# Fitting a minibinder to a restriction-modification specificity subunit

Our starting design is a helical minibinder of 81 residues. It sits against a largely helical surface of specificity subunit S from a Secundilactobacillus type I restriction-modification system, possibly just one domain of that protein.

Target: MYLFKGHVWEQRKLSELSKIFDSARISNSLWTNKGVPYLRSSDINTESRQDVLNISLELFQKLDKQTGSPKQGDLLIVSGGTPKSVGLTFYKDDNSPIYVQGGAILYAQTSKSSIVDGNFLHFEFLTRRLRKYVHDVMTGISIRHFTVDPVSKTSITFPSITEQQNISGLFDYLDSAIAHHQRELFSRKIMGIKIY

Starting binder: EEDEEDEEDEEEEKKEEFKEEMYSDIFSFLELKRRYKKSPDPEERKALFLEDASEIIDKYSPYLPKEHKEKLKEMILKFVE

The two are predicted to dock like this:
Amino acid sequence: MYLFKGHVWEQRKLSELSKIFDSARISNSLWTNKGVPYLRSSDINTESRQDVLNISLELFQKLDKQTGSPKQGDLLIVSGGTPKSVGLTFYKDDNSPIYVQGGAILYAQTSKSSIVDGNFLHFEFLTRRLRKYVHDVMTGISIRHFTVDPVSKTSITFPSITEQQNISGLFDYLDSAIAHHQRELFSRKIMGIKIY
Amino acid sequence: EEDEEDEEDEEEEKKEEFKEEMYSDIFSFLELKRRYKKSPDPEERKALFLEDASEIIDKYSPYLPKEHKEKLKEMILKFVE
């Protein structure tokens, strides 16, 4: 161990840390009401009332062999959408099968990376630095694009994998604590109790 | 059950802006551990870290209940070691 308890943070391109995949785009004639979820950009980090689309298990198995699919520990990245939604991320923390809409959602195979944790990377994408980078490199006018090339070139800063997991645990905790506290404040406001 | 969607949308935007600011501040603070390498004195490094941690806690603790304030401090202090 060197002079400090923590490891020195490194800075490398995302493509050096994890493979990045696009997916197939599936015709609406193949969408179903049940099966494997087929996620669109509007499904990422939204409170939308829209039902999640599905594809059949048989179609999923075929696509999984052809293109792969996000696995537990991978990071979904919105690559096509509104200016607000492009660059949003979703950490896949369970093993349920999903597929993602090609051209709208990319995924980084962080589940197979020994260097970068997918949940840590999720929180790094939430920082002003990375949000600014996405804004600076995204293309298009109405529909914006954050495609494989600029995603691959994203500069990621990171400590050891163990420290990444500790940091993402802190942020997971803060997410939960802030959401609960804000709901409590809103409830008091409705009851006519003001909090300063 | 709310009739005024504009008020709810504005409140949600403020929540997201607050999270972005907090994550950015904490992320930058944790990355600053590289800078503490320049001091050879462990106690000076710890003092510098604790000073920066105090700024984070003071800025964001008003938005947390008391028990979460202490947990935030406890969790941040784990990164000193």

The binder's first helix lays Tyr23, Ile26 and Phe27 against the target's Phe171, with Phe27 also reaching Trp9 and Phe120. From the third helix, His68, Leu72, Met75 and Phe79 follow the target from Ala177 back to Glu163.

Every structure and outcome here comes from computation, and no affinity has been measured. We compare each step with the reference, the best design so far.

## Step 1: E13F/K33M

With E13F/K33M, predicted affinity falls. On the first helix, the binder's Lys33 forms a salt bridge with the target's Glu163, while uncharged methionine finds no lasting partner. Phe13 leans on the target's Lys84, which glutamate only grazes, and the pose shifts. The lost charge pair is a plausible cause, though either swap could contribute. We keep the starting design.

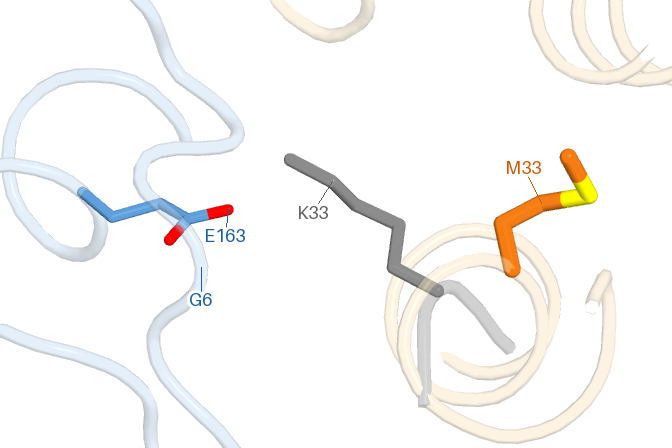
K33M near the target's Gly6 and Glu163, with the old side chain gray, the new one orange and target residues blue. These views use one predicted model apiece and draw its polar contacts as dashes; some don't hold up in repeat predictions, and the text doesn't count them.

## Step 2: K37H/L64I

K37H/L64I raises predicted affinity. His37, on the first helix, rests against the target's Phe4 as lysine did, and its ring may suit that aromatic neighbour. In the binder's loop, Ile64 gives up leucine's faint contacts. Elsewhere, the binder's Tyr23 gains the target's Leu174 and a hydrogen bond to the Asp175 backbone, while Ile76 reaches Leu170. The benefit may therefore be indirect. Both swaps enter the reference.

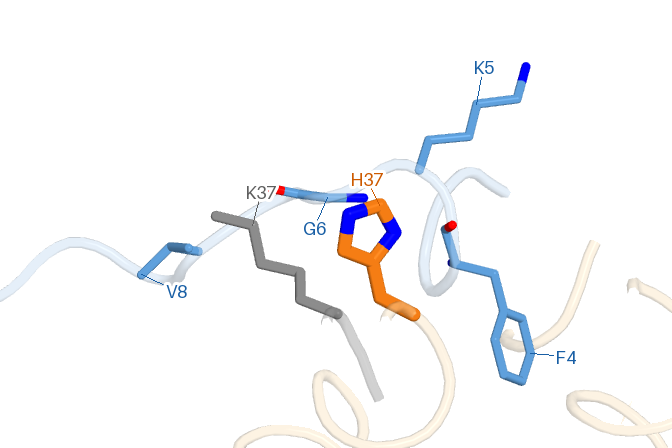
K37H beside the target's Phe4, Lys5, Gly6 and Val8.

## Step 3: F27M/H37R

Predicted affinity holds about steady with F27M/H37R. Met27 meets the same target residues as phenylalanine, including Trp9, Phe120 and Phe171, suggesting that a flexible hydrophobic chain can fill this pocket. Arg37 keeps the target's Phe4 and adds Leu3 and a backbone hydrogen bond with Tyr2, but the binder's Tyr23 loses its recent gains. Neither swap is kept.

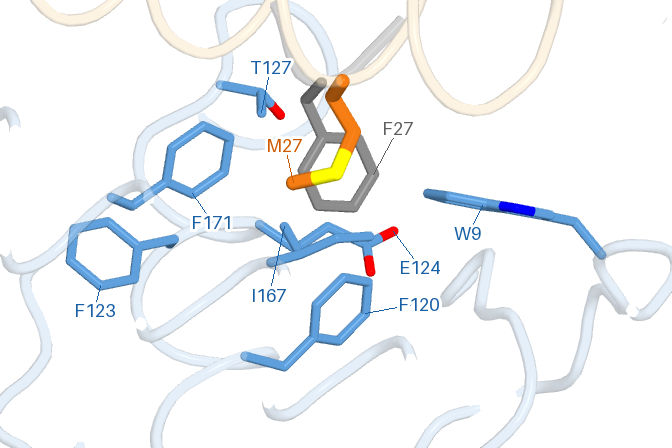
F27M among target residues including Trp9, Phe120 and Phe171.

## Step 4: S24E/H68W

For S24E/H68W, predicted affinity decreases. On the first helix, Glu24 preserves serine's hydrogen bond to the target's Arg128 backbone but loses the packing against Thr127 and Arg128. On the third, Trp68 covers more of the target, adding Ser176 and His180, yet lacks histidine's hydrogen bond to Tyr173. The pose moves and the binder's Lys33 loses its salt bridge. Perhaps the larger side chains disturb the fit. The reference stands.

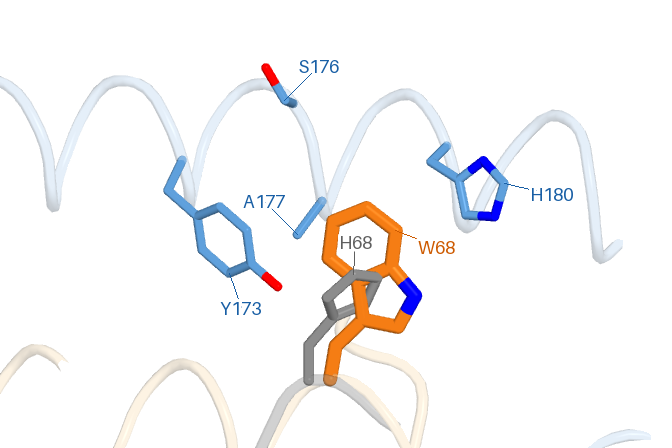
H68W against the target's Tyr173, Ser176, Ala177 and His180.

## Step 5: K15R/F79M

K15R/F79M leaves predicted affinity essentially unchanged. Arg15, on the first helix, reaches the target's Gln182, which lysine does not steadily touch in the reference. Near the binder's end, Met79 retains phenylalanine's contacts with the target's Asn166, Ile167 and Leu170 and adds Glu163. A ring seems dispensable here, but we keep neither swap.

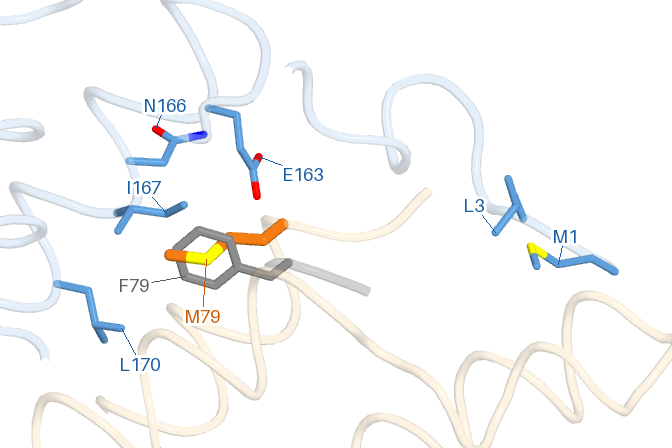
F79M near target residues including Glu163, Asn166, Ile167 and Leu170.

## Step 6: E20R/L30T

Predicted affinity falls sharply with E20R/L30T. In the reference, the binder's Glu20 pairs with the target's Arg131, and Leu30 lies against Ile167. The variant cannot be placed reliably, so we have no new contacts to read. Arginine facing arginine could repel, and small, polar threonine could leave Ile167 poorly covered. Both swaps are dropped.

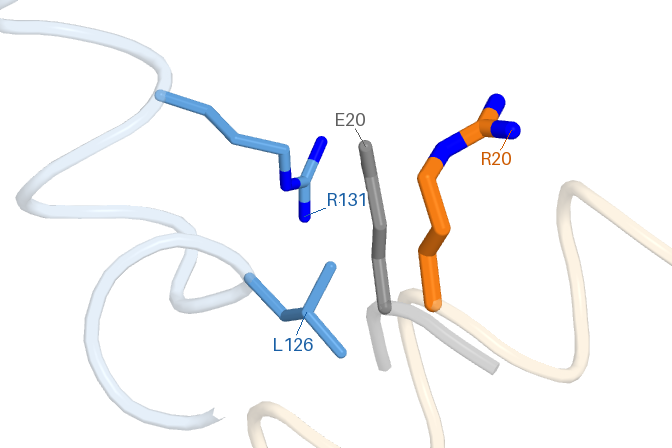
E20R with the target's Leu126 and Arg131.

## Step 7: P62K/P65S

With P62K/P65S, predicted affinity increases. Pro62, in the second helix, has no steady target contact, whereas Lys62 hydrogen-bonds through its backbone to the target's His181. In the loop, Ser65 brushes His181 where proline brushed Ala177. The binder's His68 gains packing on the target's His180 but loses its hydrogen bond to Tyr173. Removing two rigid prolines may let this corner settle differently. This becomes the reference.

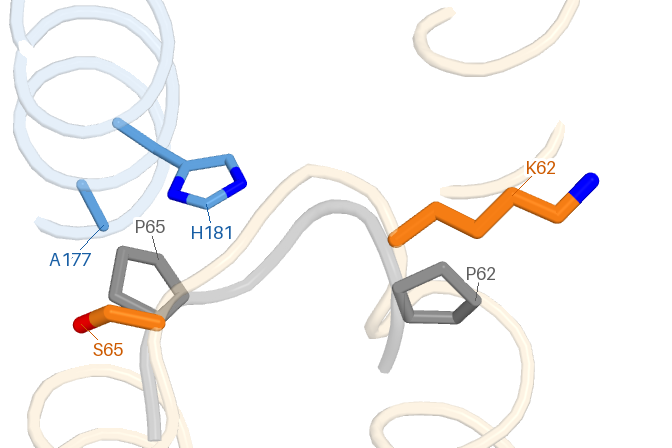
P62K and P65S near the target's Ala177 and His181.

## Step 8: I64V/L72H

I64V/L72H brings a large decrease in predicted affinity. The binder's Ile64 has by now settled against the target's Leu174, and the shorter valine merely skims Ala177 and Ile178. On the third helix, His72 keeps the target's Tyr173 but trades Leu170 for Leu174. A polar ring among these leucines is probably costly, although the loop's lost packing may matter too. We discard the pair.

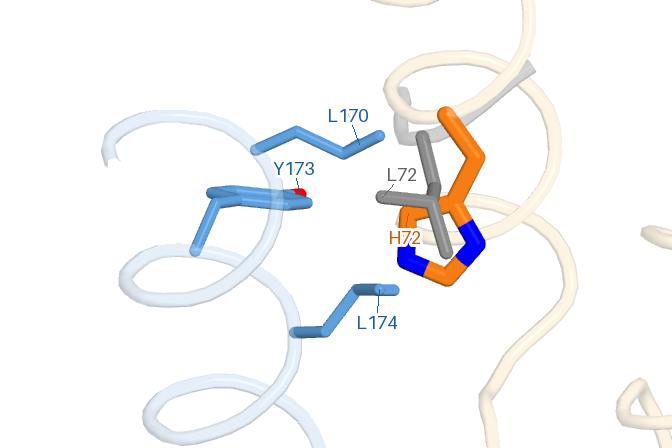
L72H beside the target's Leu170, Tyr173 and Leu174.

## Step 9: K62Q/I76V

Predicted affinity hardly moves with K62Q/I76V. Gln62 makes the same backbone hydrogen bond to the target's His181, which suggests that lysine's charge is unnecessary. On the third helix, Val76 still reaches the target's Leu170 despite being smaller than isoleucine. The reference stays.

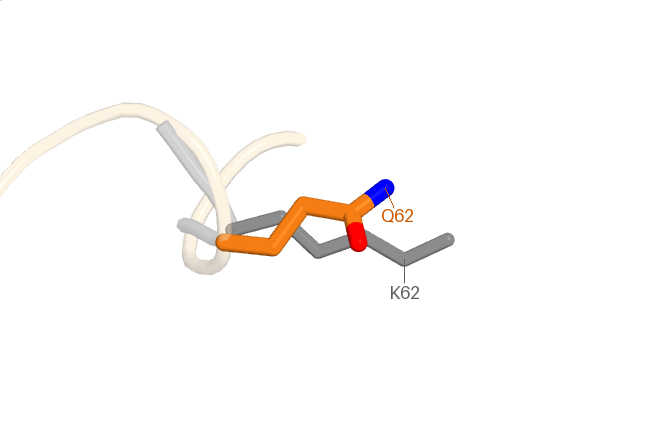
K62Q, with no target residue close enough to be drawn.

## Step 10: K15V/M22I/Y63F/K71Q

Predicted affinity rises with K15V/M22I/Y63F/K71Q. Each position keeps its target partners: Val15 meets Gln182, Ile22 meets Leu174, Gln71 meets Tyr173, and Phe63 remains barely in contact. Elsewhere, the binder's Phe18 gains Ile178, Lys33 gains His7, and Leu72 moves from Leu170 to Leu174. Shedding two charges and a hydroxyl may suit this fairly hydrophobic face, but the contacts single out no swap. All four join the reference.

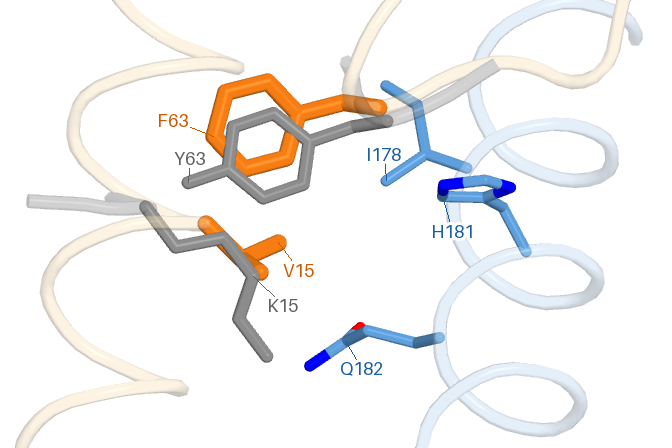
K15V and Y63F near the target's Ile178, His181 and Gln182.

## Step 11: R35K/F79Y

R35K/F79Y lowers predicted affinity. Neither side chain at binder position 35 holds a target contact. Tyr79 gains hydrogen bonds to the target's backbone at Asn166 and Ile167 but loses Leu170, and the binder's Lys33 and Glu81 both let go of His7. The hydroxyl may pull the ring away from its hydrophobic seat. We retain the reference.

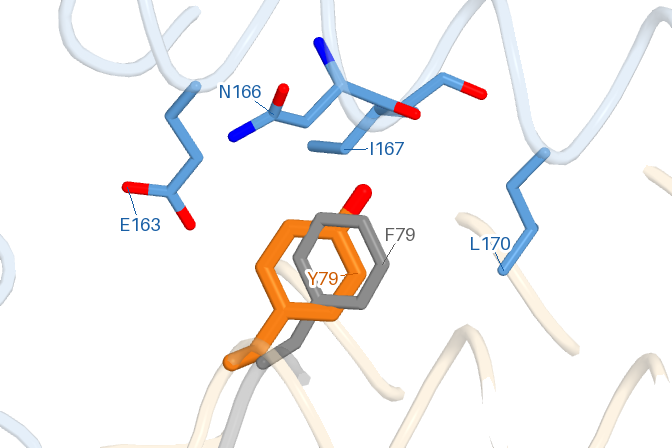
F79Y against the target's Glu163, Asn166, Ile167 and Leu170.

## Step 12: K38R/Q71E

After K38R/Q71E, predicted affinity is much the same. Arg38, on the first helix, reaches the target's Tyr2, where lysine has no stable contact. Glu71 lies against the target's Tyr173 just as glutamine and lysine did, so this contact seems to depend little on charge. Neither swap carries forward.

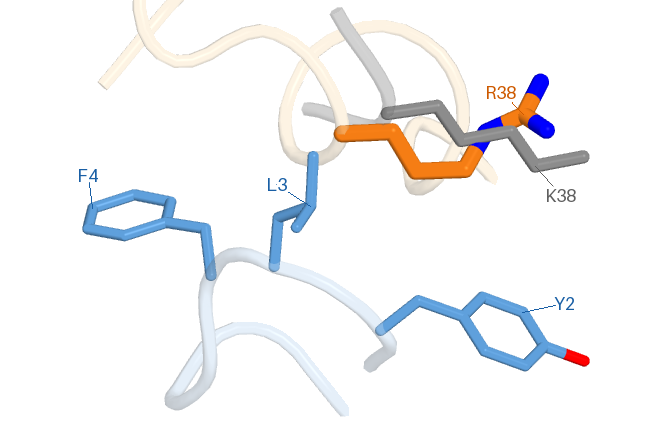
K38R near the target's Tyr2, Leu3 and Phe4.

## Step 13: E20D/Y23I

E20D/Y23I makes little difference to predicted affinity. The shorter Asp20 loses its packing against the target's Arg128. Ile23 keeps the target's Phe123, Leu126 and Phe171 but gives up Leu174 and tyrosine's hydrogen bond to Asp175. Meanwhile the binder's Glu21 forms salt bridges with the target's Arg128 and Arg131, possibly compensating. The reference is unchanged.

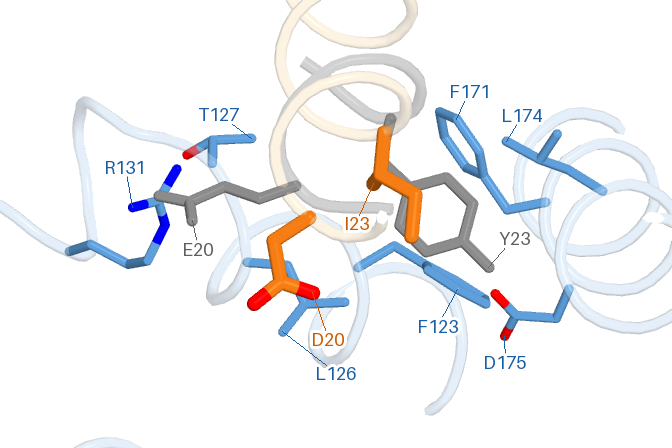
Y23I and E20D among target residues including Phe123, Leu126, Arg131, Phe171 and Asp175.

## Step 14: F27M/F79Y

Predicted affinity decreases with F27M/F79Y. Met27 again keeps its pocket contacts, adding the target's Phe123. Tyr79 now hydrogen-bonds to the target's Glu163 and loses both Asn166 and Leu170. Since Met27 was tolerated in step 3 and both Tyr79 variants decline, tyrosine is the likelier cause, though it is never tested alone. We set both swaps aside.

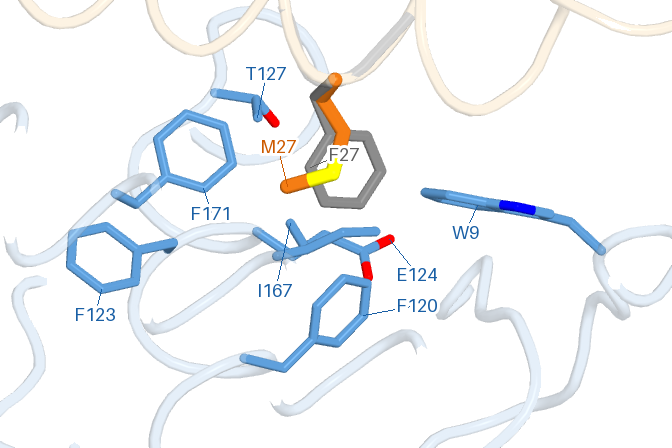
F27M surrounded by target residues including Trp9, Phe120, Phe123 and Phe171.

## Step 15: K19W/F27H

With K19W/F27H, predicted affinity falls steeply. On the first helix, Trp19 keeps lysine's contact with the target's Ile178 and adds Asp175. His27 still touches the target's Trp9, Glu124 and Thr127 but loses Phe120 and Phe171, both of which methionine retained. The pocket appears to value hydrophobic reach over a ring as such, though the bulky tryptophan may share the blame. The reference remains.

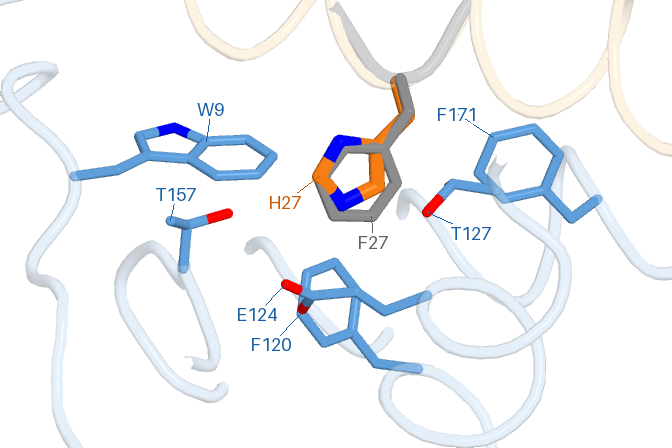
F27H with target residues including Trp9, Phe120 and Phe171.

## The resulting design

The best design is the reference from step 10, carrying K15V/M22I/K37H/P62K/Y63F/L64I/P65S/K71Q. Its predicted affinity is far above that of the start, and its interface is modelled with confidence.

Final binder: EEDEEDEEDEEEEKVEEFKEEIYSDIFSFLELKRRYHKSPDPEERKALFLEDASEIIDKYSKFISKEHKEQLKEMILKFVE

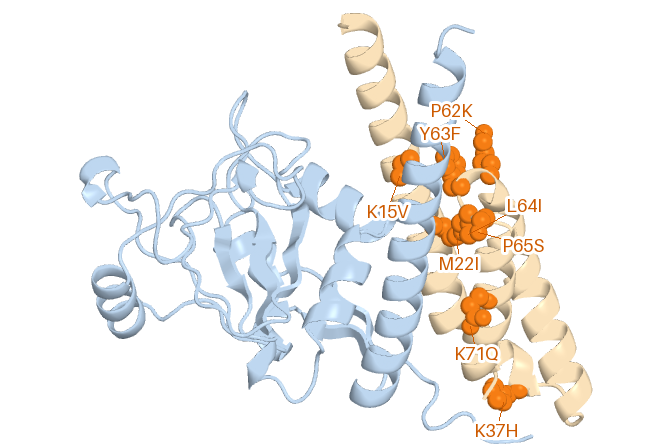
The whole final complex, with the target pale blue, the binder pale orange and side chains that differ from the start as orange spheres.

## What this target wants

The predictions favor a hydrophobic core supplied by two helices. On the first, binder position 27 suits phenylalanine, or probably methionine, reaching the target's Phe120 and Phe171. Tyrosine or isoleucine at 23 covers Phe123 and Leu126, with Ile22, Ile26 and Leu30 extending the patch. On the third, Leu72, Met75, isoleucine or valine at 76, and phenylalanine or methionine at 79 cover the target from Ile167 to Leu174, helped by Ile64 in the loop.

Around that core, they favor a binder with Lys33 opposite the target's Glu163, an acidic residue near Arg128 and Arg131, histidine or arginine at 37 against Phe4, and no prolines at 62 and 65. Binder positions 15, 38 and 71 appear permissive.

Because the swaps come in groups, the cautions are inferences. The predictions argue against polar residues at binder positions 27, 30 and 72, tyrosine at 79, arginine at 20, and extra bulk at 24 and 68. Added contacts or hydrogen bonds seem to offer little when they displace the existing hydrophobic fit.